The target is an HTH-like domain-containing protein from bacteria, possibly a single domain of it: MTINELGTALGNLYHNAQEGEAVAMIHLFGIKYAKEIKEGRYNKKEIAKAAKMPESYGTEISKGVKLAQYVTVKEKIR

The starting design is a 67-residue minibinder: SNKKLSFPPSLSRNQVVELMKRIDASGLIPEIDDDEVENASPETKARYEAMNEAWASITEEFVKENQ

Predicted complex (target, then binder):
Amino acid sequence: MTINELGTALGNLYHNAQEGEAVAMIHLFGIKYAKEIKEGRYNKKEIAKAAKMPESYGTEISKGVKLAQYVTVKEKIR
Amino acid sequence: SNKKLSFPPSLSRNQVVELMKRIDASGLIPEIDDDEVENASPETKARYEAMNEAWASITEEFVKENQ
């Protein structure tokens, strides 16, 4: 996946989140796309920028990417 | 412990939300990315390893509650 495709996926999850769950959707994104992020060697801050989010959300992506070592996500997220 | 956990469990959206609440409550957040660990100071490596152990333990406990 390209960085723009990752940014679009992140933006969709974040903006479609239920109230109070928007940041958790960033974590879910990190779990779901951890392999693509690692293989592409993408900077998480640049992914946040591609999603039109503050670069500080790169930390939240990293939390999800780290958790992908232990868990997967079973929901099909458009 | 036993060896019944052979594959990473798949979490629902709601389970991801709940797990992350527990992770955030630990107060341990990544200071560095995984690829920066080799070059980190011994003190930063120790905190990174402590964080990994805490996150792994929290996650393992959470997963057992759903098995």
């Amino acid at each position: 996946m390209t960085i723009n495709e990752l940014g679009t996926a992140l933006g969709n999850l974040y903006h479609n989140a239920q109230e109070g769950e928007a940041v958790a959707m960033i974590h879910l994104f990190g779990i779901k796309y951890a392999k693509e992020i690692k293989e592409g060697r993408y900077n998480k801050k640049e992914i946040a920028k591609a999603a039109k989010m503050p670069e500080s959300y790169g930390t939240e992506i990293s939390k999800g990417v780290k958790l992908a070592q232990y868990v997967t996500v079973k929901e099909k997220i458009r | 412990s036993n060896k019944k956990l052979s594959f990473p469990p798949s979490l629902s959206r709601n389970q991801v939300v709940e797990l992350m609440k527990r992770i955030d409550a630990s107060g341990l957040i990544p200071e560095i990315d995984d690829d920066e660990v080799e070059n980190a100071s011994p003190e930063t490596k120790a905190r990174y390893e402590a964080m990994n152990e805490a996150w792994a333990s929290i996650t393992e406990e959470f997963v057992k509650e759903n098995q």

The site is largely helical, with nonpolar side chains such as target L28, L67 and Y70 near the charged K44, K63 and K66. It continues into a target loop from V71 to K74. The binder lays its N-terminal loop along this stretch and brings helices 1 and 3 against the target's helices, while the start of helix 2 and the loop before it supply acidic residues.

All structures here are predicted, and every verdict on binding is computed from their interfaces, not measured. Each mutant is built on the incumbent, the best design so far, and compared with it. Substitutions always refer to the binder.

The first mutant is S10F+V17L. Loop residue S10 hydrogen-bonds to target T72 and rests on K74, while V17 in helix 1 contacts target E21 and A24. Computed binding is essentially unchanged, so the starting design stays. F10 lies against T72 and K74 without the hydrogen bond, and L17 shifts to A24 and L28. The new packing may simply offset what is lost.

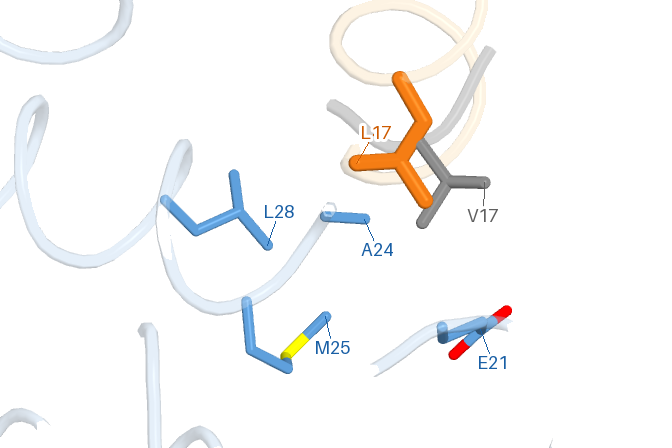
V17L near target E21, A24, M25 and L28, with the old side chain in gray, the new one in orange and target residues in blue. Dashes in these pictures mark polar contacts in a single prediction; only those that persist from model to model count as bonds in the text.

S12T adds a methyl group to a loop serine that only grazes target K74 and E75. The mutant ranks level with the incumbent and is not kept. T12 makes fuller contact with K74, but a small gain against a flexible lysine is probably worth little.

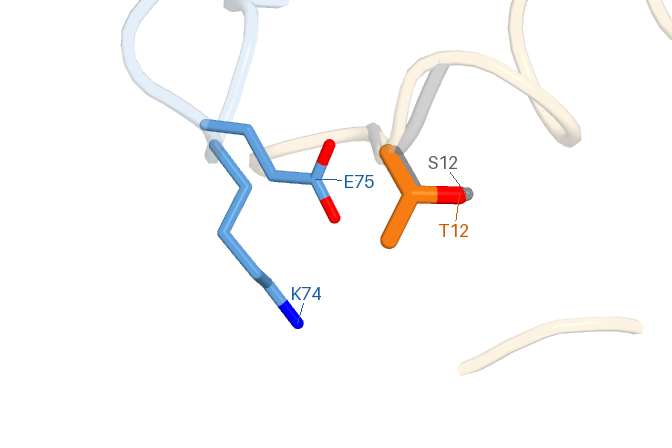
S12T beside target K74 and E75.

P8A+L11F alters two loop residues that both rest on target V71. The backbone of L11 also hydrogen-bonds to the backbone of target T72 and K74. Computed binding goes down, and the pair is discarded. A8 only brushes Y70 and V71, whereas F11 retains leucine's contacts. Either the loss of proline's packing and rigidity or the bulk of the aromatic ring could be responsible.

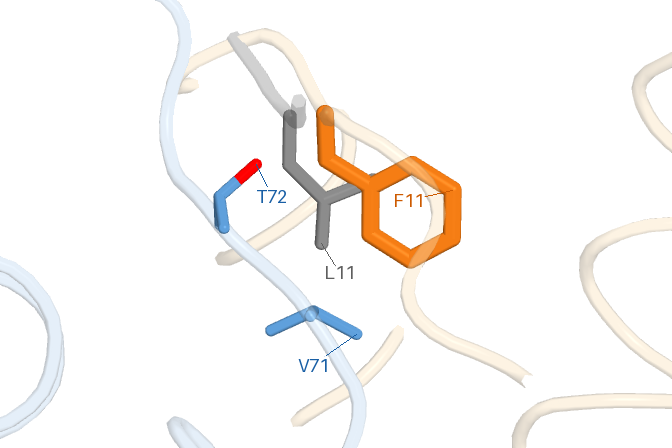
L11F with target V71 and T72.

N52S shortens a polar side chain in helix 3 that hydrogen-bonds to target K66. Computed binding goes up, and this mutant becomes the incumbent. S52 preserves the bond to K66 and adds a backbone hydrogen bond with target Y70. Elsewhere, binder P8 gains contact with target T72, and binder D34 loses its salt bridge to K66. The smaller residue may let the helix settle more snugly while still satisfying the lysine.

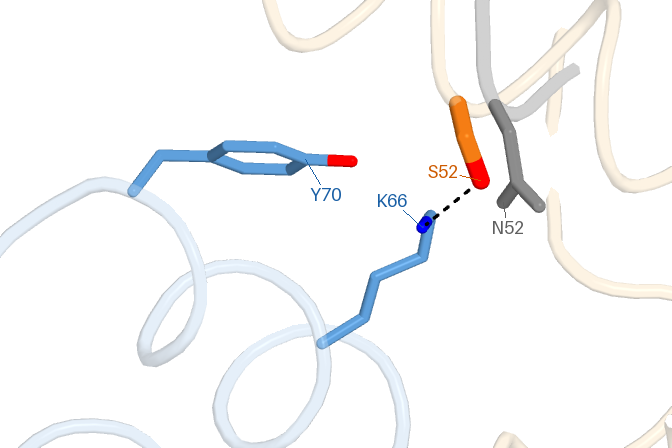
N52S with target K66 and Y70.

R13Q+W55L changes one residue in each of helices 1 and 3. In the incumbent, R13 lies along target Q18, M25 and L28 and forms a salt bridge with E21, while W55 spans target K63, K66 and L67. The mutant ranks lower and is dropped. Q13 keeps only M25 and L28, L55 no longer reaches K63, and binder E31 comes close to the like charge of target E60. Both new side chains cover less of the target, so the cost cannot be assigned to one.

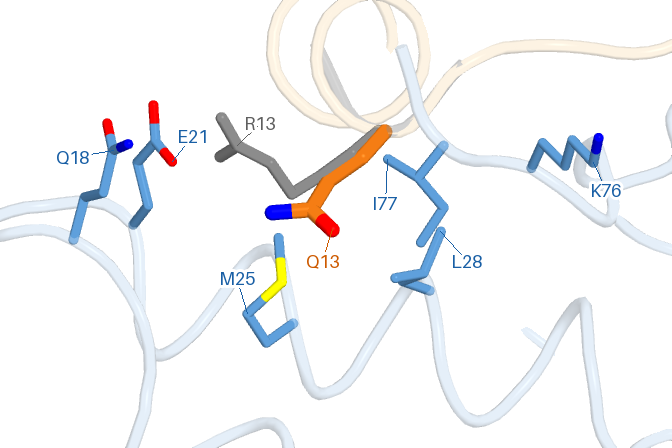
R13Q among target Q18, E21, M25 and L28.

S12D places a negative charge where serine makes only glancing contact with target K74. The ranking holds steady, and the incumbent remains. D12 skims K74 and target I77 without forming a salt bridge. An opposite charge nearby seems to offer little when the two groups do not pair.

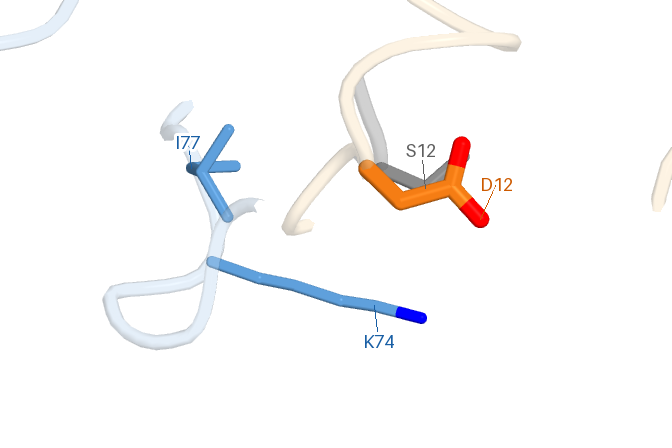
S12D near target K74 and I77.

In L11Y+D35Q, tyrosine replaces the leucine on target V71, and glutamine replaces a helix 2 aspartate that hardly reaches target K44. Computed binding falls, so neither is retained. Y11 preserves the V71 contact and both backbone bonds, and Q35 stays peripheral. However, the bridge from binder R13 to target E21 and the bond from binder S52 to target Y70 disappear. The larger ring may disturb the fit, although the lost charge at position 35 could also matter.

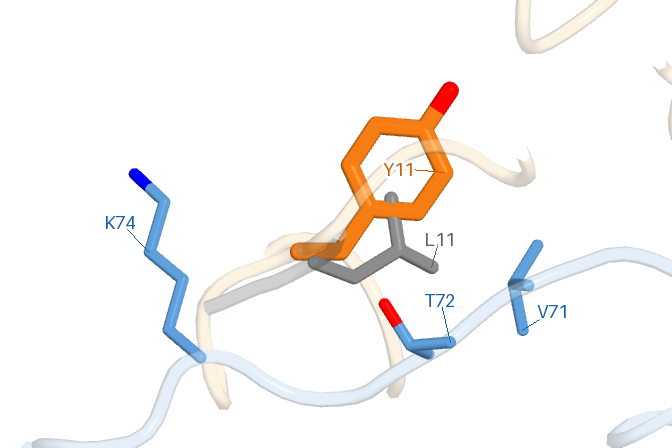
L11Y with target V71, T72 and K74.

S12T is now tried on the N52S background, where S12 lightly touches target K74. Again the ranking does not move, and serine stays. T12 has the same marginal contact, consistent with a position at the edge of the interface.

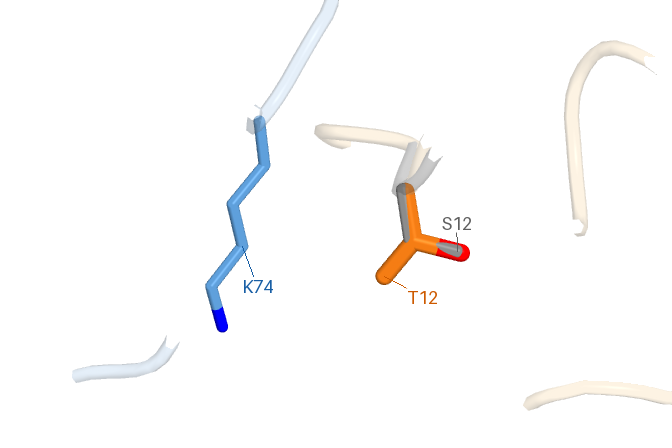
S12T next to target K74.

I29F puts an aromatic ring in the loop after helix 1, where isoleucine leans on target K63. This mutant ranks alongside the incumbent and is set aside. F29 scarcely meets K63, and the salt bridges from binder R13 and D34 to target E21 and K38 are lost, as is the contact of binder L19 with target L67. The contacts do not explain why these losses cost so little.

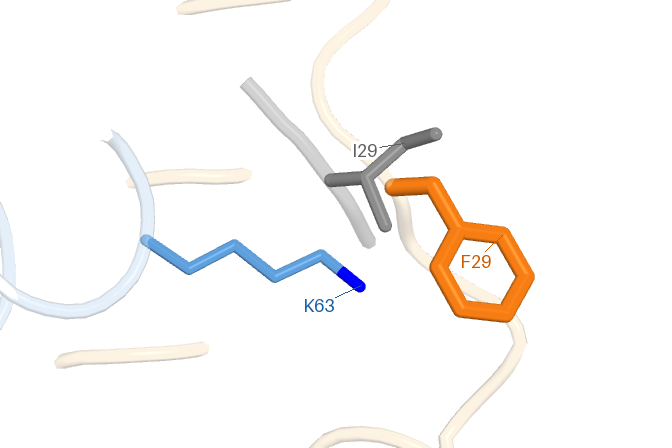
I29F beside target K63.

P30D+D34L adds one acidic residue and removes another. In the incumbent, loop residue P30 just brushes target K63, and D34 in helix 2 pairs with target K38. The result ranks lower and is not carried forward. D30 only grazes target T59, and L34 rests on target S62. Binder D24 also loses its salt bridge to K63, and binder D33 its hydrogen bond to S62. Together the substitutions appear to disrupt the polar network over this lysine-rich surface.

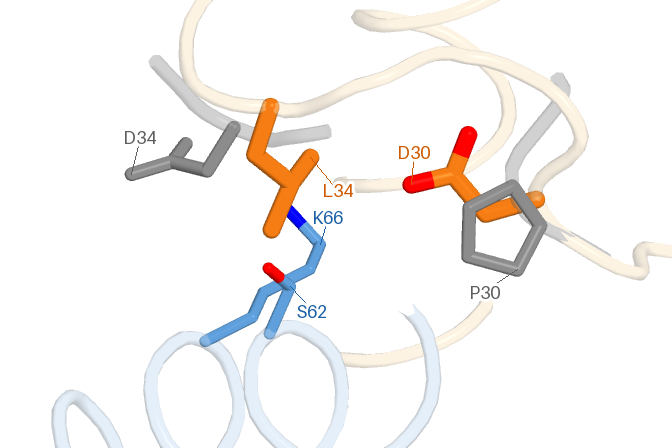
D34L and P30D near target S62 and K66, with the old binder superimposed on the new pose.

L5A trims a leucine near the N terminus that lies against target Y70. Computed binding stays about where it was, and the incumbent stands. A5 has no persistent contact with the target, which suggests that the leucine's packing is dispensable.

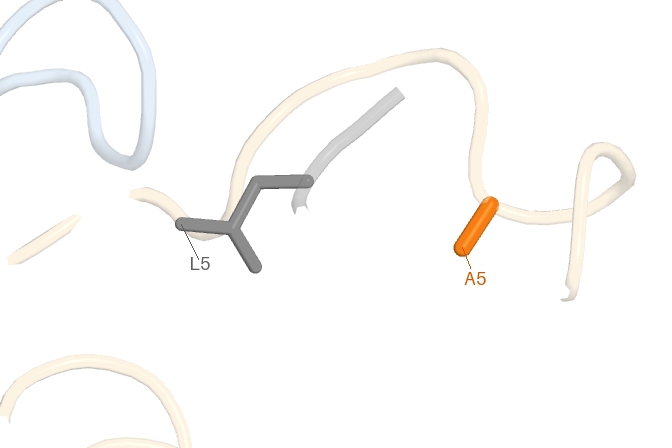
L5A, with the old binder superimposed on the new pose and no target residue near enough to draw.

L11A+D24N shrinks the leucine on target V71 and neutralizes a helix 1 aspartate that forms a salt bridge with target K63. Computed binding drops, and the mutant is discarded. A11 keeps its backbone bonds but cannot reach V71, while N24 holds K63 through a hydrogen bond alone. Lost nonpolar contact and lost charge pairing are both plausible causes.

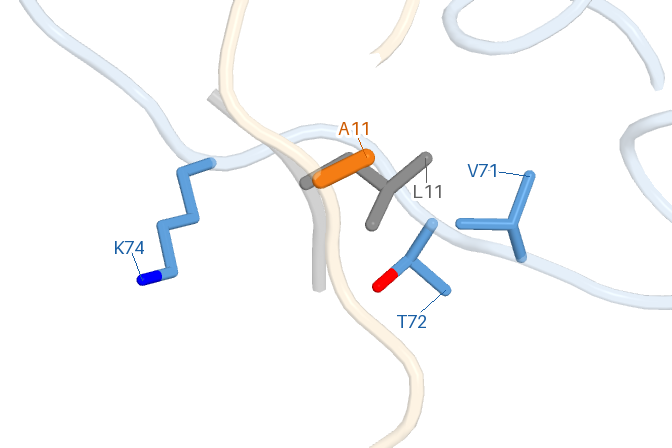
L11A with target V71, T72 and K74.

Y48D+W55L replaces two aromatic residues in helix 3. Y48 has only slight contact with target K66 in the incumbent, whereas W55 covers K63, K66 and L67. The mutant ranks below the incumbent, which stays. D48 and binder D34 both gain salt bridges to K66, but binder S52 loses its bond to that lysine, and L55 touches K66 alone. The added ion pairs apparently fail to compensate. Both mutants containing W55L rank lower, which points to a role for the broad tryptophan ring without isolating it.

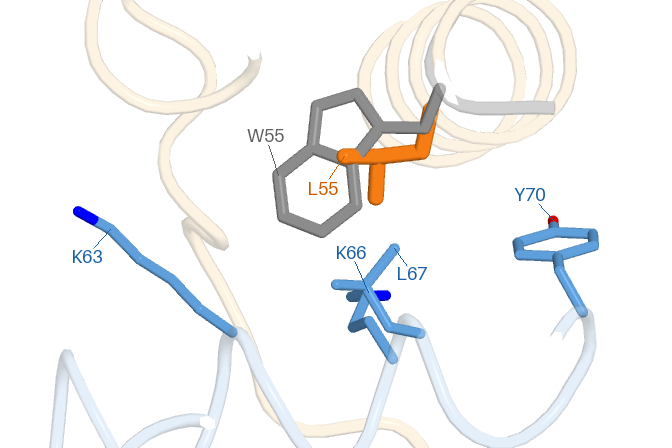
W55L with target K63, K66, L67 and Y70.

L11F is next tested alone, replacing the leucine that sits on target V71 and bonds through its backbone to T72 and K74. Computed binding goes down, and leucine is retained. F11 still contacts V71 and bonds to T72, but the backbone bond to K74 is gone. This substitution is therefore unfavorable by itself, perhaps because a rigid ring fits less well between the paired loops than a branched aliphatic side chain.

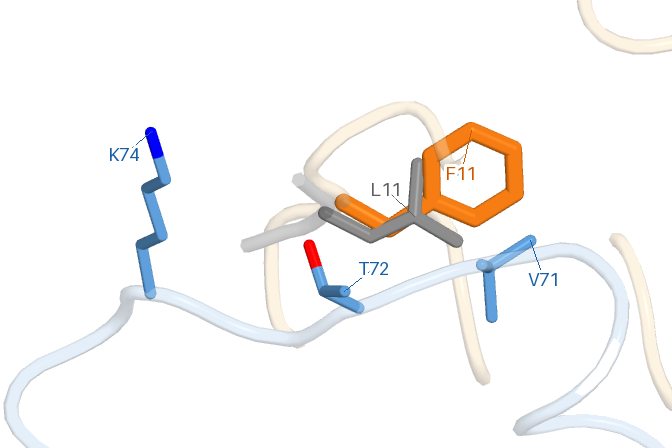
L11F against target V71, T72 and K74.

L11D exchanges the same leucine, with its V71 packing and backbone bonds, for a short charged residue. Computed binding goes down sharply, and the incumbent is kept. D11 makes no lasting target contact, and binder P8 and P9 lose their hold on target V71 and T72. Binder L5 now pairs with the backbone of target Y70 and T72, and binder F7 takes over V71. The loop has shifted register, probably because burying a carboxylate against valine is costly.

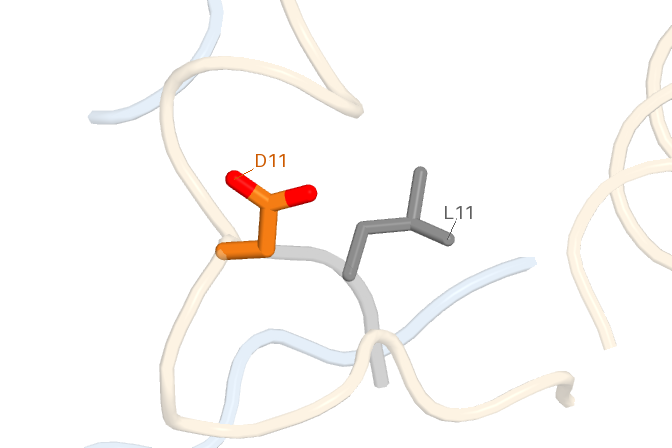
L11D, with the old binder overlaid on the new pose and no target residue close enough to show.

L5V+R13D shortens the leucine on target Y70 and reverses the charge of the arginine that contacts target Q18, M25 and L28 and pairs with E21. The two designs rank about equally, so the incumbent continues. V5 has no stable target contact. D13 keeps L28 and forms salt bridges with target K32 and K76, so new partners may make up for the old ones.

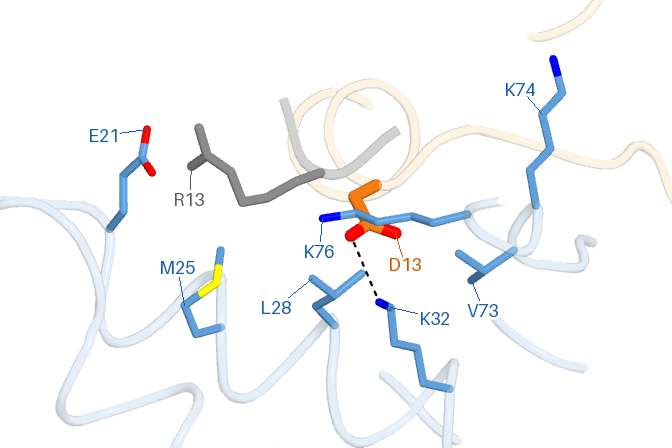
R13D among target E21, M25, L28, K32 and K76.

R13H+V17I changes that arginine again, together with the valine one helical turn away that touches target E21 and A24. There is no appreciable change in computed binding, and the pair is not adopted. I17 keeps valine's contacts, while H13 contacts only target L28. With no replacement salt bridge here, the result suggests that the arginine's pairing with E21 is not essential.

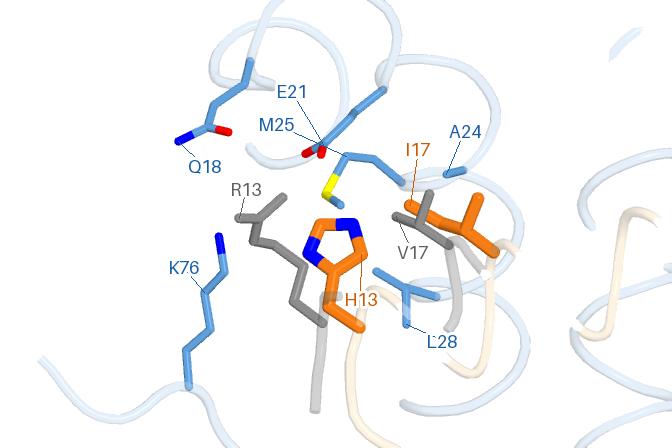
R13H and V17I near target Q18, E21, A24, M25 and L28.

L5Y+L19Y introduces two tyrosines, one for the loop leucine on target Y70 and one for a helix 1 leucine on target L67. The mutant ranks higher and becomes the incumbent. Y5 makes no consistent target contact, while Y19 reaches both L67 and V71. Binder D34 also regains its salt bridge to target K66, and binder P30 meets target S62. Wider coverage of the nonpolar patch by Y19 is a likely explanation, but neither tyrosine is tested alone.

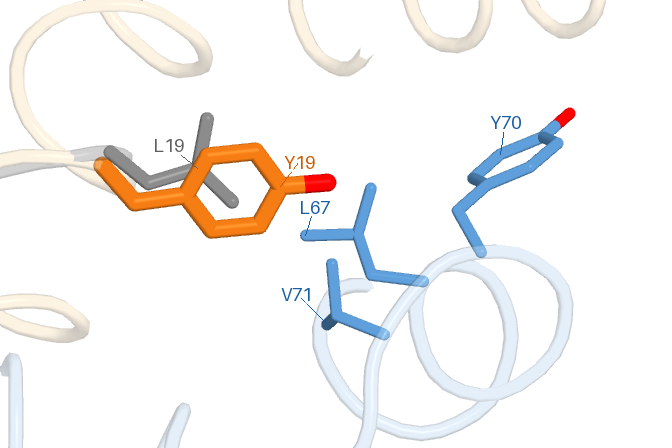
L19Y with target L67, Y70 and V71.

The best design overall is thus L5Y+L19Y+N52S. It ranks far higher than the starting design, and its interface is predicted with confidence.

Its sequence is: SNKKYSFPPSLSRNQVVEYMKRIDASGLIPEIDDDEVENASPETKARYEAMSEAWASITEEFVKENQ

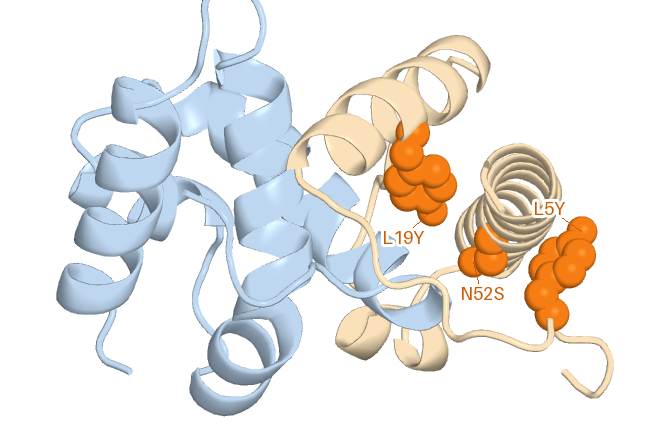
The whole final complex, with the target in pale blue, the binder in pale orange and the side chains that differ from the start as orange spheres.

Against this target, the predictions favor a binder loop paired with the backbone of target T72 and K74 and anchored by leucine at position 11 on target V71. Every mutant that replaces this leucine ranks lower, with phenylalanine unfavorable on its own and aspartate especially so. Around target L67, the favored design offers large side chains: tyrosine at 19, methionine at 20 and tryptophan at 55. In helix 3, the small polar serine at 52 is preferred to asparagine beside target K66 and Y70.

The predictions also favor keeping binder D24, D33 and D34 opposite target K63, K44 and the K38 and K66 pair, respectively, although the evidence for D24 and D34 comes from double mutants and D33 is never varied. Binder positions 5, 10, 12, 13, 17 and 29 each tolerate some change. What the predictions discourage is charge or aromatic bulk at position 11, and combinations that shrink the tryptophan or break the aspartates' salt bridges to the target's lysines.